# Reading the interface between an antibody Fv and protease inhibitor Inh

The starting design is an antibody Fv that sits across strands and loops of protease inhibitor Inh from Acetobacteraceae. All structures and binding outcomes here come from computation rather than measurement.

Target: MRHPLPILGLLLLAACANETALPEATSAPSGTATARAAPPPSRVTEFDGRWIGTVTLNPDRTRECPRAPSGEREITITQGRAVFALNPQIRQTQTGTVNADGSIRMVDALDRTIATAGLFADGLFQGEYRNGLCTYAVRLVKRN

Starting design: VH: QVQLQESGPGLVKPSQTLSLTCSFSGFELDDPWDAIGWIRQPSGKGLEWLAYIDLKDKKNYNPSLKSRLTISKDTSKNQVSLKITSVTAADTAVYFCARAHTYIIPYWGQGTLVTVSS VL: DIQMTQSTSSLSASVGDRVTITCRASQRIDNHLAWYQQKPGKAVKLLIYYASRDLSGVPSRFSGSGSGTDYTLTISSLQQEDFATYFCQQNKNDVPTFGQGTKLEIK

A model of the two together, with the target as the first chain:
Amino acid sequence: MRHPLPILGLLLLAACANETALPEATSAPSGTATARAAPPPSRVTEFDGRWIGTVTLNPDRTRECPRAPSGEREITITQGRAVFALNPQIRQTQTGTVNADGSIRMVDALDRTIATAGLFADGLFQGEYRNGLCTYAVRLVKRN
Amino acid sequence: QVQLQESGPGLVKPSQTLSLTCSFSGFELDDPWDAIGWIRQPSGKGLEWLAYIDLKDKKNYNPSLKSRLTISKDTSKNQVSLKITSVTAADTAVYFCARAHTYIIPYWGQGTLVTVSS
Amino acid sequence: DIQMTQSTSSLSASVGDRVTITCRASQRIDNHLAWYQQKPGKAVKLLIYYASRDLSGVPSRFSGSGSGTDYTLTISSLQQEDFATYFCQQNKNDVPTFGQGTKLEIK
């Protein structure tokens, strides 16, 4: 199934049907108390390694989308931080932090509206790369 | 939110060293193609790249100015600094902090004017 | 160094006009070219990268084209907020260089 029902908001009942949550773009100083800033979340390292596979254009009936890159693409995760080398020729990358449940949203280095969201589970990554109205299936396997 | 803010002296006398500091927030330097650095714009002239420093402290300098430039990073303070030695009137410019990806600059500071004058 | 030349330093136009700004590199840069918009009192804004690739926060009236050494920024229907200075920049190598800028003014 290329398009599972996007009820990701079941755990966040107020925000269902939206795209995968973007990592916080800013953290304002907050707290009226002298509370220590919450420690940075511990990075999840369970998914660290190289994840290699393909990017495939999803059919789009309303416009002609750019072809998916040929050949294999890679996500490298180091200490829970992922770098997706989407187009190495022009050094186009996306980055994001892996959540404890294996979910992620990686955001393009030059345009924060371009992103890839998906799930690392059982040695597989299944996700969707989105650029405007054009979407691409991302399927990778862990190589280590 | 990515933020870059320049701090500089405003006025510098010829032959002195110009020191600039960029305070940054809202991003991590964990992409190997990312760098923070400095671009300047002399009055009535175009933009001139000066230097970049990446997450592994690799430094890259404009070759025409390299002998006068020093870039450094203080990760504990989220700061990148640039020094320009032996300044002349030709160093009068607006100085921008920049966060680059593959030398393309999606994020620029507001710029700070530095005037070199007696 | 790769020298970037914007042959027009100032260009006058009216709201609604189609405007073309050109940029030439001293050697082939294989589409490693970006366009920026500079307005007084505002941060410089990236408009186009890799010669023609769009950014979602940039109005669709801005487009880039060209290849080899010759590149063009086009504004298809000029708006009042588009009066600014426009710079090209090559990122072909480890010494990024900029054009001198083209100031777009109200006619």
């Amino acid at each position: 199934m290329r398009h599972p029902l996007p009820i990701l908001g079941l755990l966040l009942l107020a925000a269902c049907a939206n795209e995968t949550a973007l990592p916080e773009a800013t953290s304002a100083p907050s707290g009226t108390a002298t509370a220590r800033a919450a420690p940075p979340p511990s990075r999840v390292t369970e998914f660290d390694g190289r994840w290699i596979g393909t990017v495939t254009l999803n059919p789009d009936r309303t416009r002609e989308c750019p072809r998916a890159p040929s050949g294999e693409r890679e996500i490298t995760i180091t200490q829970g931080r992922a770098v997706f080398a989407l187009n190495p020729q022009i050094r186009q990358t996306q980055t994001g932090t892996v959540n404890a449940d294996g979910s992620i949203r990686m955001v393009d280095a030059l345009d924060r509206t371009i992103a890839t969201a998906g799930l690392f589970a059982d040695g597989l990554f299944q996700g969707e790369y989105r650029n405007g109205l054009c979407t691409y299936a991302v399927r990778l396997v862990k190589r280590n | 939110q990515v933020q870059l803010q320049e701090s500089g002296p405003g006025l510098v006398k010829p032959s002195q060293t110009l020191s600039l500091t960029c305070s940054f927030s809202g991003f991590e330097l964990d992409d190997p193609w990312d760098a923070i650095g400095w671009i300047r714009q002399p009055s009535g002239k175009g933009l001139e790249w000066l230097a970049y420093i990446d997450l592994k402290d690799k430094k890259n300098y404009n070759p025409s100015l390299k002998s006068r430039l020093t870039i450094s990073k203080d990760t504990s303070k989220n700061q990148v600094s640039l020094k320009i030695t032996s300044v002349t009137a030709a160093d009068t410019a607006v100085y921008f902090c920049a966060r680059a990806h593959t030398y393309i600059i999606p994020y620029w500071g507001q710029g700070t004017l530095v005037t070199v004058s007696s | 160094d790769i020298q970037m030349t914007q042959s027009t330093s100032s260009l006058s136009a009216s709201v609604g006009d189609r405007v073309t700004i050109t940029c030439r590199a001293s050697q082939r840069i294989d589409n490693h070219l970006a366009w920026y918009q500079q307005k007084p009192g505002k941060a410089v804004k990236l408009l186009i990268y890799y010669a023609s690739r769009d950014l979602s926060g940039v109005p669709s009236r801005f487009s880039g084209s060209g290849s080899g050494t010759d590149y063009t920024l086009t504004i298809s229907s000029l708006q009042q907020e588009d009066f600014a200075t426009y710079f090209c920049q090559q990122n072909k190598n480890d010494v990024p260089t900029f054009g001198q800028g083209t100031k777009l003014e109200i006619k």

Numbering is sequential along each chain, and binder residues are marked VH or VL. CDR-H1 meets the target's strands at R81, T93 and T95. CDR-H3 touches target R91 and, with VL Y49, surrounds the target's loop residue L110. CDR-L2 reaches target I90, Q92, L110, D111 and T113. This design is the first lead.

## Trial 1

What does VL L55N do in CDR-L2?

Prediction: Predicted affinity is lower, and the swap is dropped. Leucine rests against target L110 and D111, while the asparagine variant cannot be placed reliably. The side chains are similar in size, so the likely problem is a polar amide beside the target's leucine.

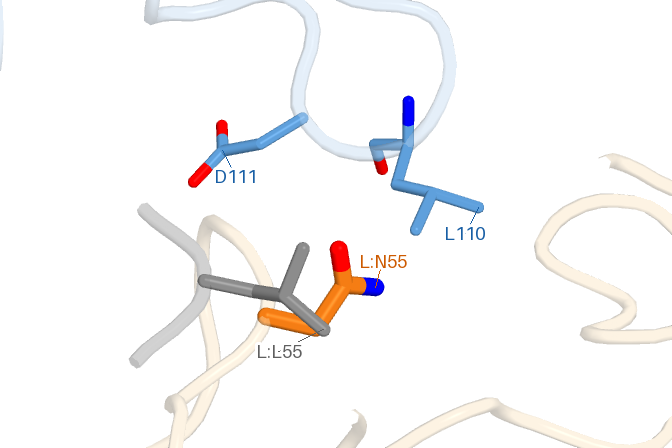
VL L55N near target L110 and D111, with the old side chain gray, the new one orange and target residues blue. These views use one predicted model apiece and draw its polar contacts as dashes; the text counts only contacts that most of the models share.

## Trial 2

How does VH D31L in CDR-H1 fare?

Prediction: It is predicted to diminish binding, so aspartate stays. Aspartate hydrogen-bonds to target T93 and touches T95. Leucine's side chain cannot form that bond, which may explain why the variant has no dependable binding arrangement.

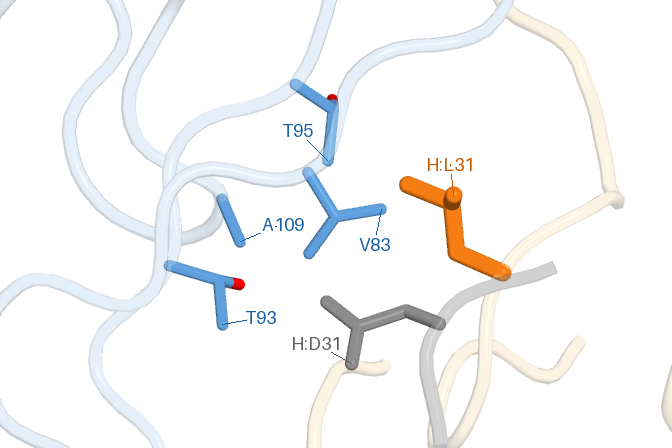
VH D31L with target V83, T93, T95 and A109.

## Trial 3

What follows from the framework swap VL Y49N?

Prediction: It is expected to reduce affinity sharply and is set aside. Tyrosine lies against target L110, and with asparagine the Fv's placement becomes uncertain. A short amide probably cannot cover the leucine as a broad ring does.

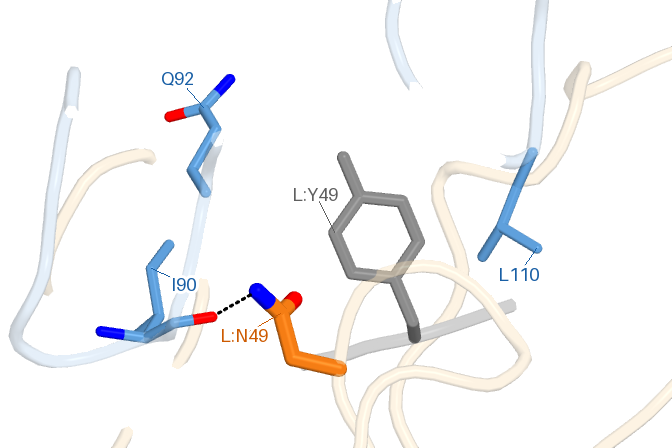
VL Y49N with target I90, Q92 and L110.

## Trial 4

What is the effect of VH W33E in CDR-H1?

Prediction: The swap is predicted to be strongly deleterious, and the current lead stands. Tryptophan only grazes target T93, yet the glutamate variant yields no convincing complex. So faint a contact does not explain so large a loss; the ring may help shape the binding loops.

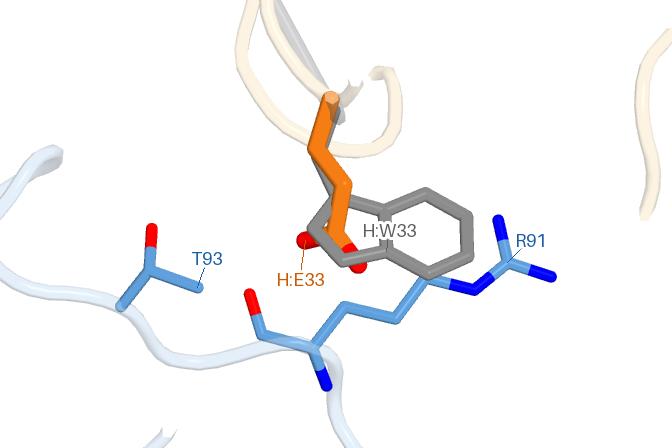
VH W33E laid onto the earlier design's pose, with target R91 and T93.

## Trial 5

How does VH T102S in CDR-H3 compare with the current lead?

Prediction: Predicted affinity is higher, and this variant becomes the current lead. Threonine simply leans on target R91, whereas serine keeps that contact and adds a hydrogen bond. Losing the methyl group may let the hydroxyl turn toward the arginine. Elsewhere, VH E28 gains contact with target R81.

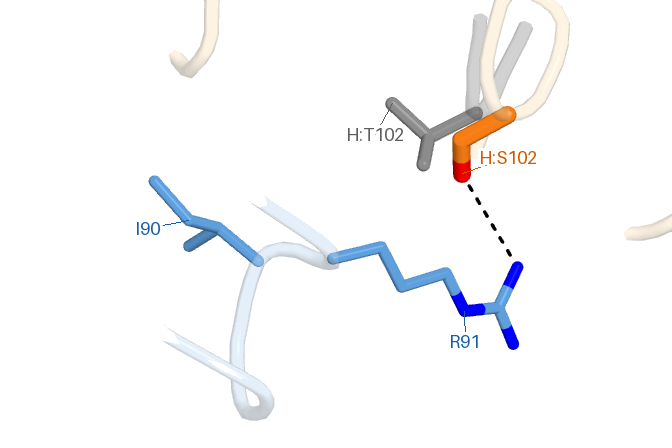
VH T102S with target I90 and R91.

## Trial 6

What happens next door with VH H101F?

Prediction: Predicted affinity is far lower, so histidine is retained. It hydrogen-bonds to the backbone of target R91 and nestles against target T93, A109 and L110. With phenylalanine, no clear binding mode emerges. The new ring lacks histidine's nitrogens, which suggests that the backbone bond matters.

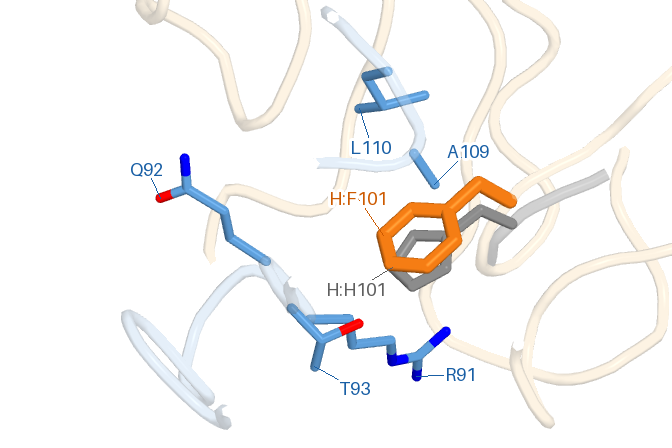
VH H101F with target R91, Q92, T93, A109 and L110.

## Trial 7

What comes of removing a CDR-H1 charge with VH D30N?

Prediction: The swap is predicted to be neutral and is not carried forward. Aspartate forms a salt bridge with target R81. Asparagine touches target T95 instead, and VH E28 also loses its contact with R81. The salt bridge therefore seems to give little net benefit.

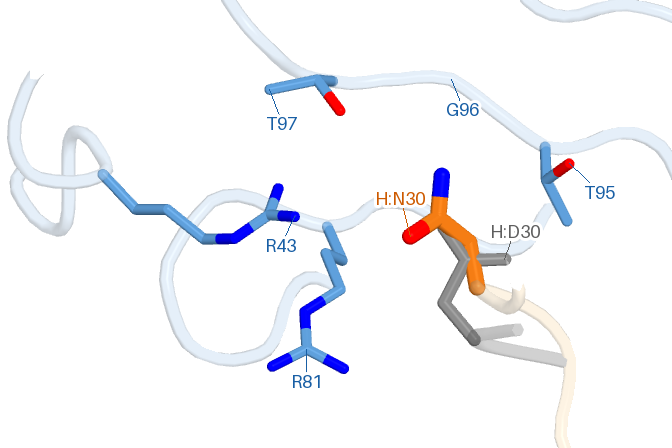
VH D30N with target R43, R81, T95, G96 and T97.

## Trial 8

What does an amide in place of a hydroxyl, VH S102N, do?

Prediction: It is predicted to boost binding and enters the current lead. Like serine, asparagine touches and hydrogen-bonds to target R91. The Fv shifts, and contact with target T95 passes from VH D31 to VH D30. The contacts alone do not explain the gain, though the longer amide may meet the arginine at a better angle.

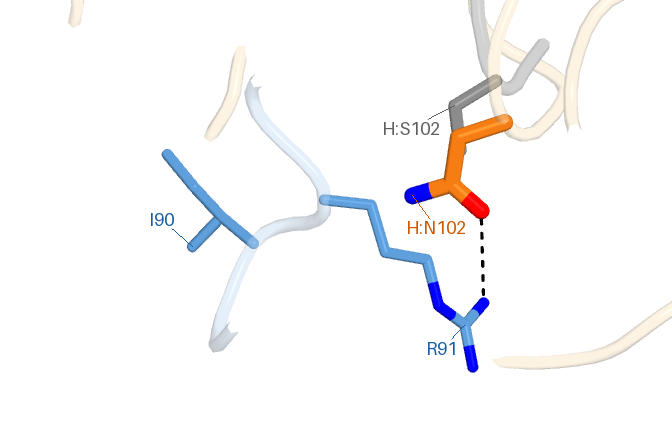
VH S102N with target I90 and R91.

## Trial 9

How does CDR-H3 respond to VH P106M?

Prediction: The swap is expected to reduce affinity, so proline stays. Both residues contact target L110, but the Fv moves: VH Y107 loses its contact with target R112, while VH D31 regains target T95. Proline's rigid ring may hold a loop shape that flexible methionine does not.

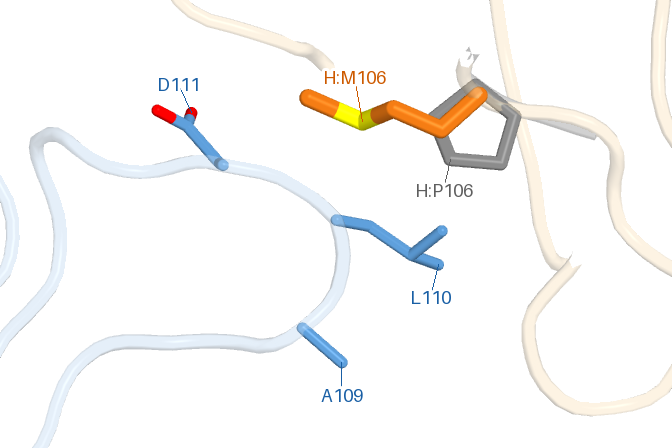
VH P106M with target A109, L110 and D111, the old binder laid onto the new pose.

## Trial 10

What does VL S56H change in CDR-L2?

Prediction: Predicted affinity is about the same, and the current lead keeps serine. Serine hydrogen-bonds to target D111 and T113, and its backbone also bonds to D111. In a shifted pose, histidine preserves these bonds, adds one to target N131 and gains packing against target D111 and I114. Extra contacts need not raise predicted affinity, perhaps because new polar bonds replace bonds to water.

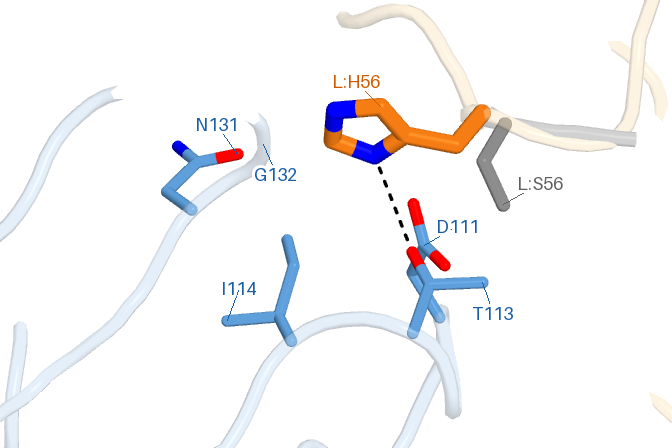
VL S56H with target D111, T113, I114, N131 and G132.

## Trial 11

What results from VH E28Y in CDR-H1?

Prediction: It is expected to leave affinity essentially unchanged and is not adopted. In the current lead, glutamate has no consistent partner on the target. Tyrosine reaches target P39 and R81. As the Fv resettles, VH D31 picks up target T95, but VL R53 loses its hydrogen bond to target Q92. These changes may cancel.

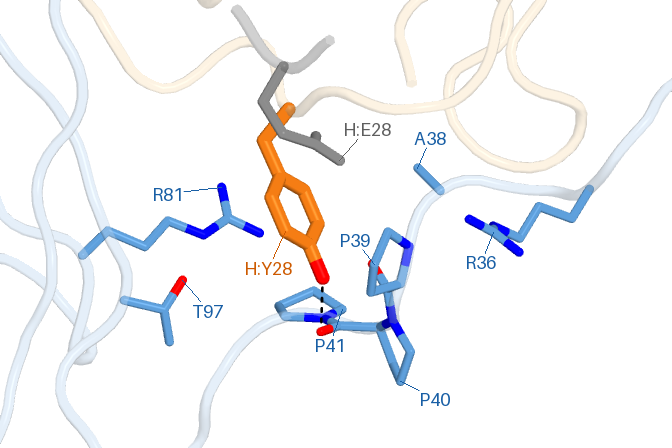
VH E28Y with nearby target residues, including P39, R81 and T97.

## Trial 12

How does a nonpolar replacement, VH W33M, fare?

Prediction: It is predicted to diminish binding greatly, and tryptophan remains. The ring now lies against target R91, while the methionine variant cannot be positioned with confidence. Together with the glutamate result, this suggests a need for tryptophan's size or flat shape that nonpolar character alone does not meet.

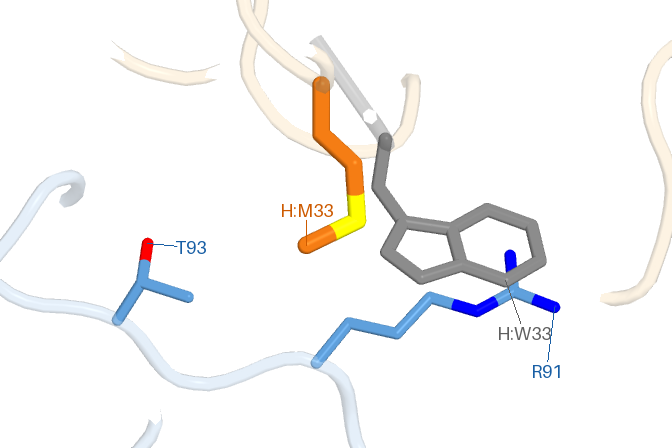
VH W33M with target R91 and T93.

## Trial 13

What does a branched hydrocarbon side chain, VH D30I, do?

Prediction: It is expected to enhance affinity and joins the current lead. Aspartate by now touches target R81 and T95. Isoleucine keeps both contacts, and VH E28 gains a salt bridge with R81. Since asparagine was neutral in an earlier lead, removing the charge is probably not the whole reason. Isoleucine may better suit the threonine's methyl group and the arginine's hydrocarbon stem.

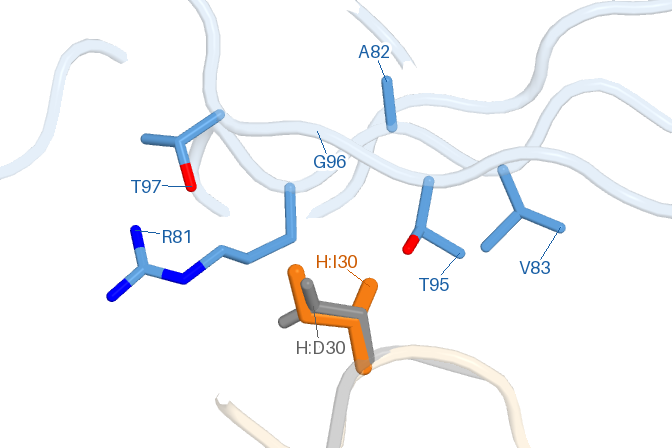
VH D30I with nearby target residues, including R81, V83 and T95.

## Trial 14

What is the effect of placing a charge in CDR-H3 with VH P106D?

Prediction: The swap is predicted to be deleterious and is left out. Aspartate still touches target L110, but the Fv changes position and VL S56 loses its hydrogen bond to target T113. Methionine also fell short here, so the loss of proline's constraint is a likelier shared cause than charge.

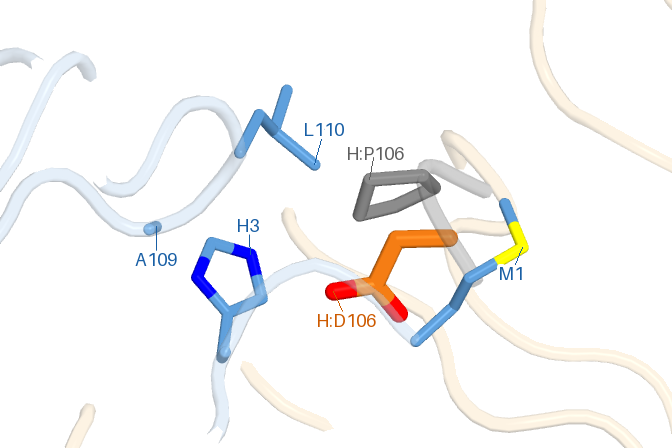
VH P106D with target M1, H3, A109 and L110.

## The resulting design

The best design carries VH D30I+T102N relative to the start. Its predicted affinity is far higher, and its interface is modelled with confidence.

Final design: VH: QVQLQESGPGLVKPSQTLSLTCSFSGFELIDPWDAIGWIRQPSGKGLEWLAYIDLKDKKNYNPSLKSRLTISKDTSKNQVSLKITSVTAADTAVYFCARAHNYIIPYWGQGTLVTVSS VL: DIQMTQSTSSLSASVGDRVTITCRASQRIDNHLAWYQQKPGKAVKLLIYYASRDLSGVPSRFSGSGSGTDYTLTISSLQQEDFATYFCQQNKNDVPTFGQGTKLEIK

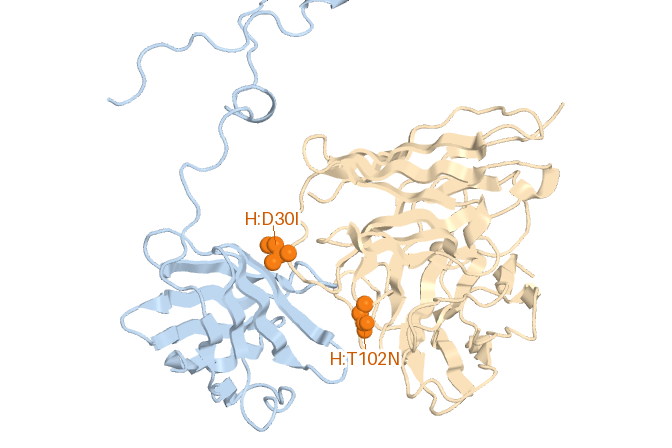
The whole final complex, with the target pale blue, the binder pale orange and the side chains of VH D30I+T102N as orange spheres.

## What this target wants

The predictions favor a largely nonpolar enclosure for target L110, formed by VL Y49, VL L55, VH H101, VH I104 and VH P106. At target R91, they favor histidine at VH 101 to bond with the backbone, asparagine at VH 102 as a further hydrogen-bond partner, and tryptophan at VH 33. Along the strands, they favor aspartate at VH 31 for target T93 and nonpolar isoleucine at VH 30 against target R81 and T95, with VH E28 supplying the salt bridge.

They disfavor small polar amides at VL 49 and VL 55, nonpolar replacements for VH D31 and VH H101, and giving up VH W33 or VH P106. Rings at VH 28 and VL 56 add contacts but bring no predicted gain in affinity.